# Fitting a nanobody to Immunity protein 50

How does a binder cover an oily patch without stranding the polar groups around it? This site on Immunity protein 50, from Pseudomonadota, presents the nonpolar F71, P72 and L115 among polar side chains and backbone groups that need partners if water is displaced. All structures and binding effects here are computed, and none was measured.

Target sequence: MKLAKNYLSGSKFISDLYGEDLSFDGVNLQEVSFGWNGPIAKLRFSMKDFPLVPPRKWEGLNAVQVELSAFPLSEVVLPKFGSGNKCDLTIEFFVEDSCFTVKISGDSEASFKALTVNVDKVSAYLRE

Starting nanobody: EVQLVESGGGLVQAGGSLRLSCVASGIDIPNLVLAWYRQPPGNERDWVATIGREKAMYADSVKGRFTVSRDNAKNTLYLQMNSLEPEDTATYYCWDGPNKIWGQGTLVTVSS

Numbering runs sequentially along each chain, without an antibody scheme. Every mutation is in the binder, and each variant is built from, and compared with, the best design so far.

## V to L at position 33

The binder's V33, in CDR1, rests against target L115 and T116. With L here, would the predicted hold be firmer?

No, less firm, and V stays. The variant cannot be placed with confidence, so crowding by the longer side chain is only a possibility.

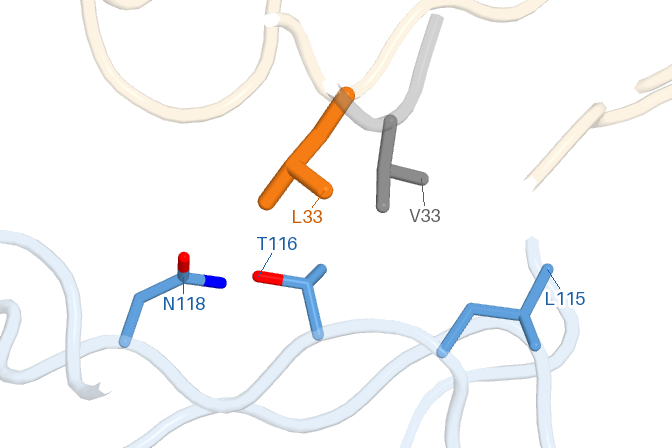
V to L at position 33, overlaid on the earlier pose near target L115, T116 and N118, with the old side chain gray, the new orange and the target blue. Throughout, dashed lines are the polar contacts of just the one model drawn; the discussion ignores those that don't recur across predictions.

## M to I at position 57

In CDR2, M57 lies against target P72. Does I exceed, retain or fall short of the predicted binding?

It falls far short and is dropped. No reliable pose emerges, but a branched side chain may be unable to follow the surface as flexible M does.

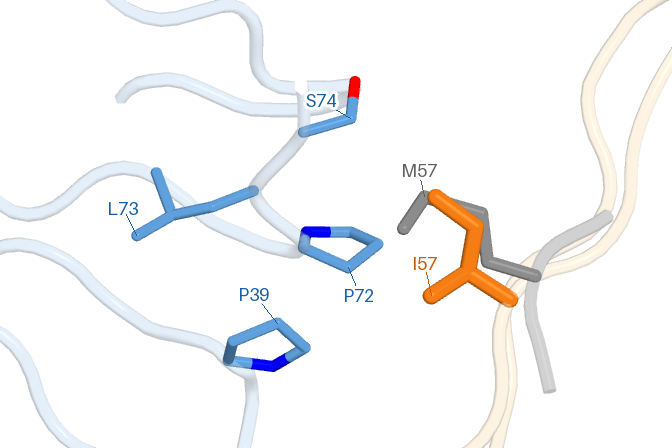
M to I at position 57, with target P39, P72, L73 and S74.

## I to V at position 51

I51, in CDR2, only grazes target L115. True or false: V here strengthens predicted binding?

False; it is essentially unchanged, and I stays. V makes no lasting contact, suggesting that the original touch matters little.

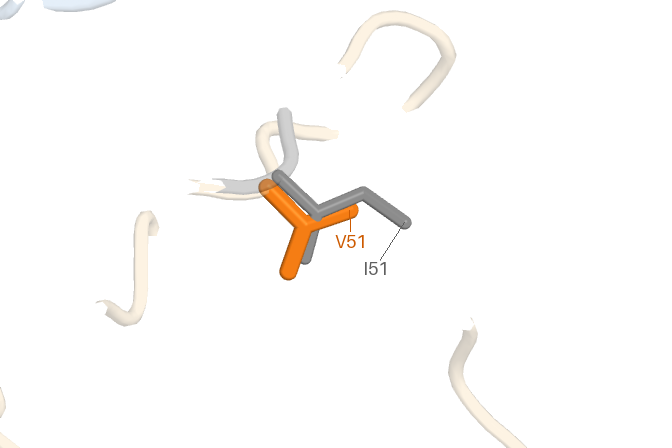
I to V at position 51, with no target residue close enough to draw.

## M to Y at position 57, W to M at position 95

M57 covers target P72, and W95, in CDR3, meets target F71. Would these replacements tighten the modelled grip?

No, it loosens, and neither is kept. Both new residues retain those partners, but the binder's K55 leaves target L115. The fit may be poorer, though neither mutation can be singled out.

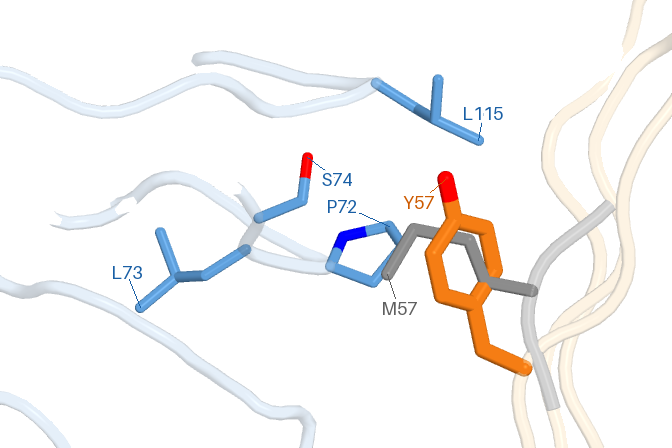
M to Y at position 57, with target P72, L73, S74 and L115.

## W to N at position 95

W95 sets its large ring against target F71. Does N exceed, match or fall short of the computed binding?

It falls short, so W stays. The pose is uncertain, but a small polar amide is probably a poor cover for an aromatic ring.

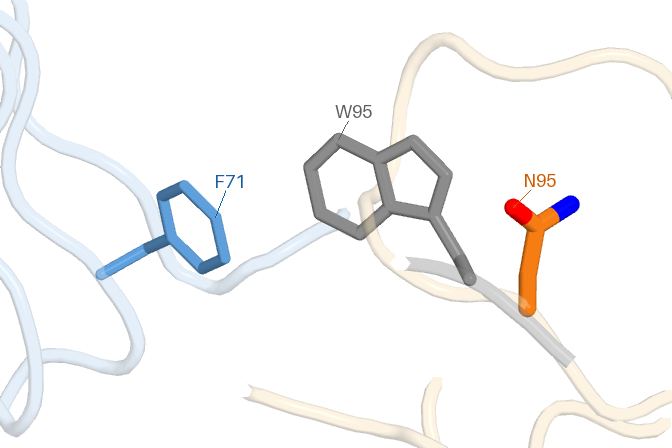
W to N at position 95, with target F71.

## G to A at position 52, E to D at position 54

In CDR2, G52 brushes target L115 and E54 brushes target S98. True or false: this pair strengthens predicted binding?

True, it improves, and both mutations carry forward. A52 presses on L115 and D54 hydrogen-bonds to S98. The binder's R53 gains contact with target F93 and a hydrogen bond to the S98 backbone, while its Y37 picks up packing against target N37 that W47 loses. The loop seems to settle more closely, with credit belonging to the pair.

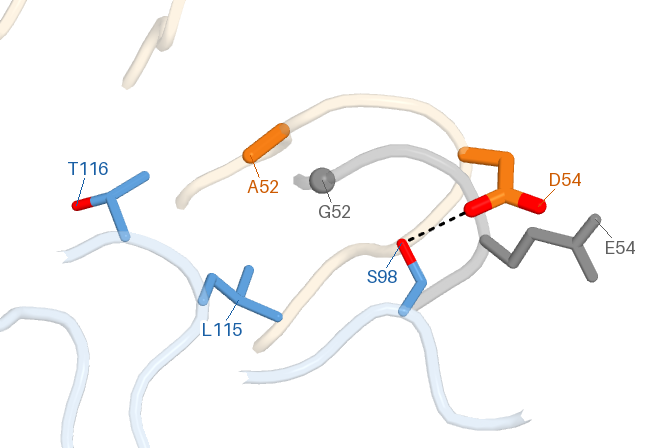
G to A at position 52 and E to D at position 54, with target S98, L115 and T116.

## V to F at position 33, G to A at position 97

V33 now touches target F71 and T116, while G97, in CDR3, skims F71. Would the enlarged pair be expected to hold more firmly?

No, less firmly, and both are discarded. A97 reaches F71, but F33 trades it for target S9 while keeping T116. Bulk at 33 may be awkward, although the two effects are not separated.

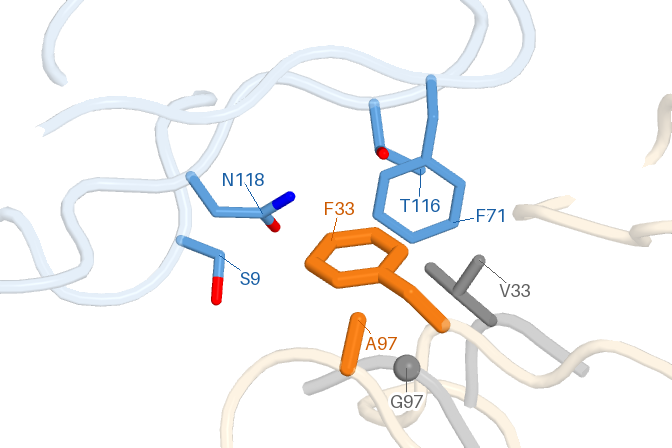
V to F at position 33 and G to A at position 97, with target S9, F71, T116 and N118.

## G to N at position 97

The binder's G97 hardly reaches target F71. Does N raise, retain or lower predicted binding?

It roughly retains it, and G stays. N97 lies against F71 and hydrogen-bonds to target N118, and the binder's K55 meets target S98. However, W47 loses its hydrogen bond to the target's G38 backbone, so gains and losses may cancel.

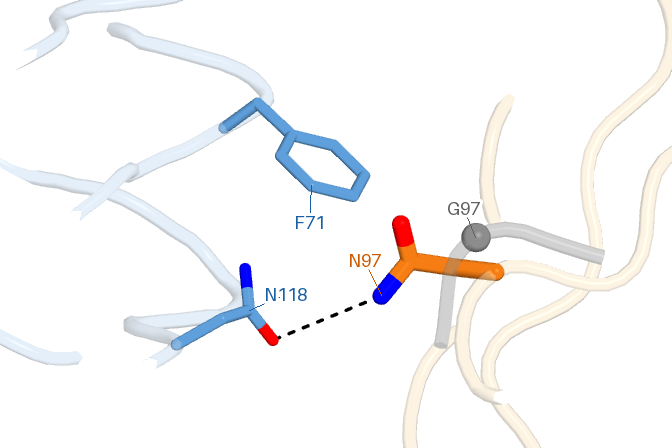
G to N at position 97, with target F71 and N118.

## A to R at position 52, M to R at position 57

A52 contacts target L115, and M57 contacts both P72 and L115. True or false: R at both positions strengthens modelled binding?

False; it becomes far weaker, and neither is kept. No trustworthy pose is found. Two long, charged side chains plausibly suit this nonpolar patch badly.

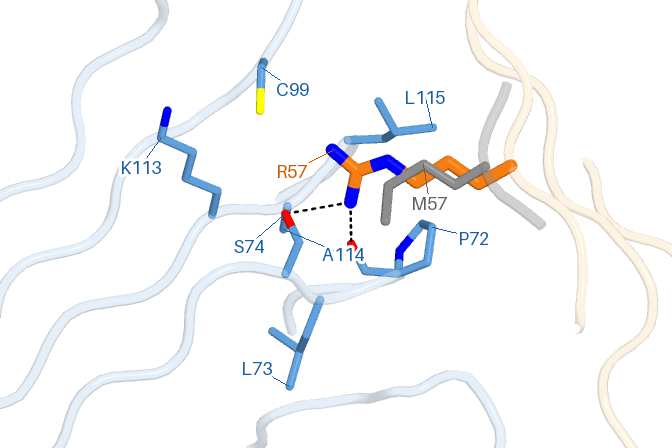
M to R at position 57, with target P72, L73, S74, C99, K113, A114 and L115.

## P to D at position 98

In the best design so far, the binder's P98, in CDR3, has no stable target contact. Would D give a firmer predicted hold?

Yes, firmer, and D carries forward. The contacts do not explain why: D98 also lacks a steady partner, and the binder's W47 and K55 lose hydrogen bonds to the backbone of target G38 and D97, respectively.

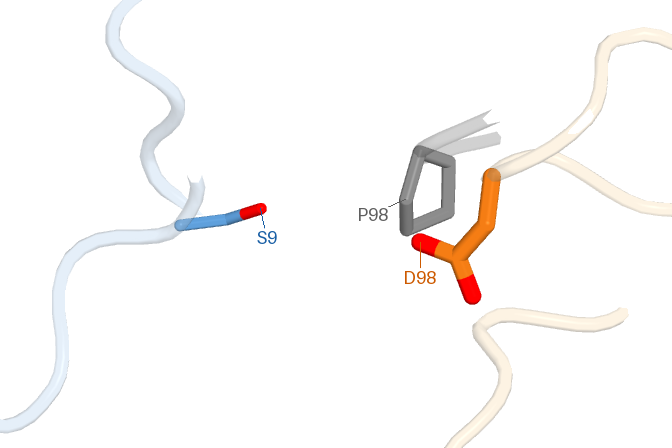
P to D at position 98, with target S9.

## A to V at position 52, R to Y at position 53

A52 sits against target L115. R53 lies on target F93 and hydrogen-bonds to the S98 side chain and the backbones of S98 and L115. Does the double variant exceed, retain or fall short of the predicted binding?

It falls far short and is set aside. V52 touches L115 and T116, and the binder's K55 gains target S98, but Y53 holds nothing consistently. Losing the R53 network is a likely cause, though V52 may contribute.

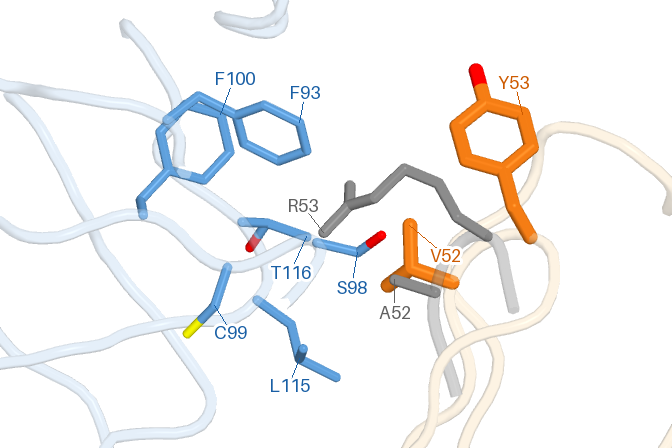
A to V at position 52 and R to Y at position 53, with target F93, S98, C99, F100, L115 and T116.

## R to F at position 53

R53 links target F93, S98 and L115. True or false: F alone strengthens computed binding?

False; it weakens greatly, and R stays. F53 finds no lasting partner, although the binder's W47 regains its bond to target G38. Apparently neither aromatic replacement can match the reach and hydrogen-bond donors of R.

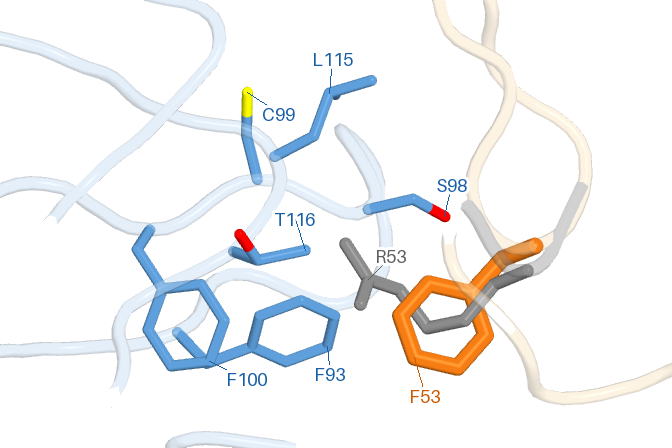
R to F at position 53, with target F93, S98, C99, F100, L115 and T116.

## Y to F at position 58

Y58, in CDR2, makes no persistent target contact. With F, would the modelled hold be firmer?

No, about as firm as before, and Y stays. F58 also stays clear of the target, so the hydroxyl seems unimportant to the interface.

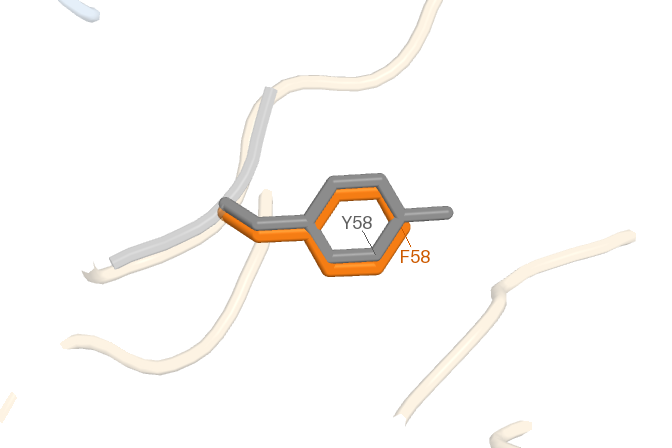
Y to F at position 58, with no target residue near enough to show.

## T to G at position 50, W to G at position 95

T50, in CDR2, rests on target P72, and W95 on target F71. Does removing both side chains raise, retain or lower predicted binding?

It lowers it sharply, and both original residues stay. G50 merely brushes target L115, and G95 has no steady contact. The binder's Y37 gains target G38 and M57 gains target A114, but framework R45 and W47 lose their backbone hydrogen bonds to target N37. Hollowing out the interface probably lets the binder shift.

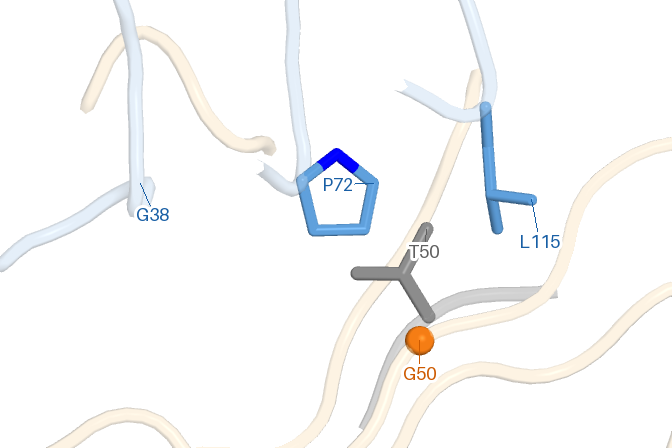
T to G at position 50, with target G38, P72 and L115.

## W to I at position 95

W95 leans on target F71. True or false: I here strengthens predicted binding?

False; it gets weaker, and W stays. I95 fails to maintain contact, suggesting that this position needs reach and a broad face as well as hydrophobicity.

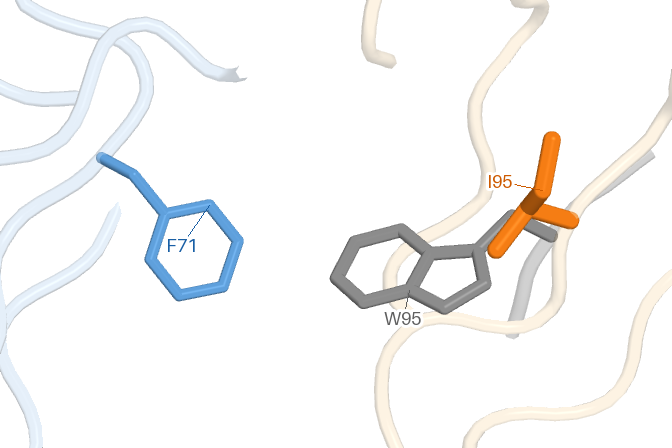
W to I at position 95, with target F71.

## V to E at position 33

V33 sits against target F71 and T116. Would E be expected to hold the target more firmly?

No, far less firmly, and it is dropped. E33 touches T116 and hydrogen-bonds to it and to target N118, while the binder's T50 and K55 gain contacts. Yet neither position 33 nor W95 now covers F71. The new bonds probably cannot repay that loss and the cost of partly burying a charge.

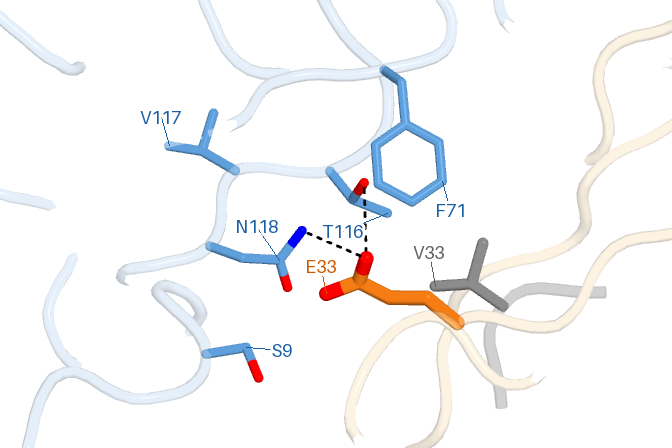
V to E at position 33, with target S9, F71, T116, V117 and N118.

## V to A at position 33, G to R at position 97

V33 contacts target F71 and T116, while the binder's G97 now has no steady partner. Does this pair exceed, retain or fall short of the predicted binding?

It exceeds it, and both mutations carry forward. A33 only skims T116. R97 lies along target F71, T116 and N118, hydrogen-bonding to T116 and to the side chain and backbone of target S69. The binder's W47 and T50 also gain F71, and T50 gains target L115. Shrinking 33 may make room for R97, but neither mutation is tested alone.

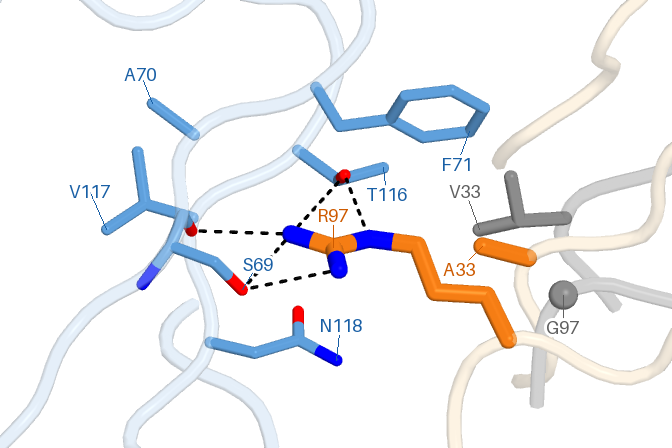
V to A at position 33 and G to R at position 97, with target S69, A70, F71, T116, V117 and N118.

## W to Y at position 95, D to S at position 98

W95 meets target F71, and the binder's D98 now hydrogen-bonds to target S9 and N118. True or false: these replacements strengthen modelled binding?

False; it weakens, and neither is kept. Y95 loses steady contact, and the new serine only grazes S9 and N118. Either shorter side chain could be responsible.

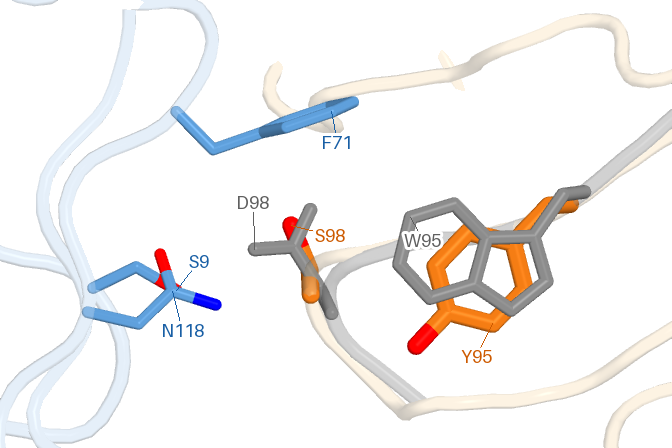
W to Y at position 95 and D to S at position 98, with target S9, F71 and N118.

## What this target asks of a binder

The best design overall carries A33, A52, D54, R97 and D98. It has a confidently modelled interface and is predicted to bind far better than the starting nanobody.

Final nanobody: EVQLVESGGGLVQAGGSLRLSCVASGIDIPNLALAWYRQPPGNERDWVATIARDKAMYADSVKGRFTVSRDNAKNTLYLQMNSLEPEDTATYYCWDRDNKIWGQGTLVTVSS

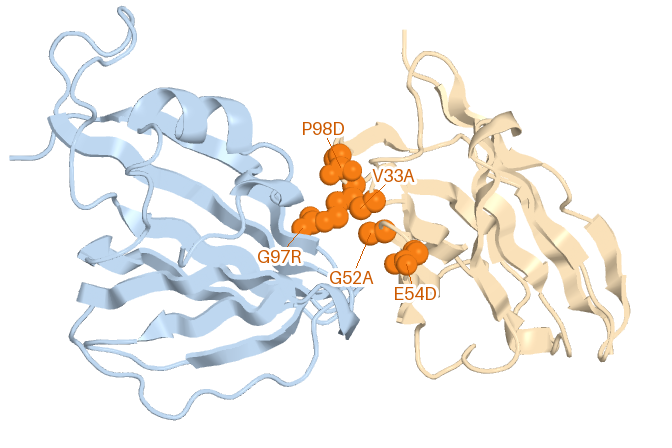
The final complex, with the target pale blue, the binder pale orange and side chains that differ from the start as orange spheres.

The predictions favor close nonpolar cover for target F71, P72 and L115. The binder supplies it with a broad W at 95, a flexible M at 57, T at 50, a small A at 52 and framework W47.

Around that core, they favor polar side chains that reach their partners. The binder's R53 spans target F93, S98 and L115, with D54 also bonding to S98. Its R97, paired with a small A33, bridges F71 to target S69 and T116, and its D98 bonds to target S9 and N118. The binder's R45 and W47 backbone bonds to target N37, and its K100 salt bridge to target D120, are present in both the starting and final designs, though these residues are never mutated.

The predictions argue against bulk or negative charge at binder position 33, aromatics at 53, branched I at 57, R at both 52 and 57, and smaller side chains at 95. Above all, they discourage adding hydrogen bonds at the price of uncovering target F71.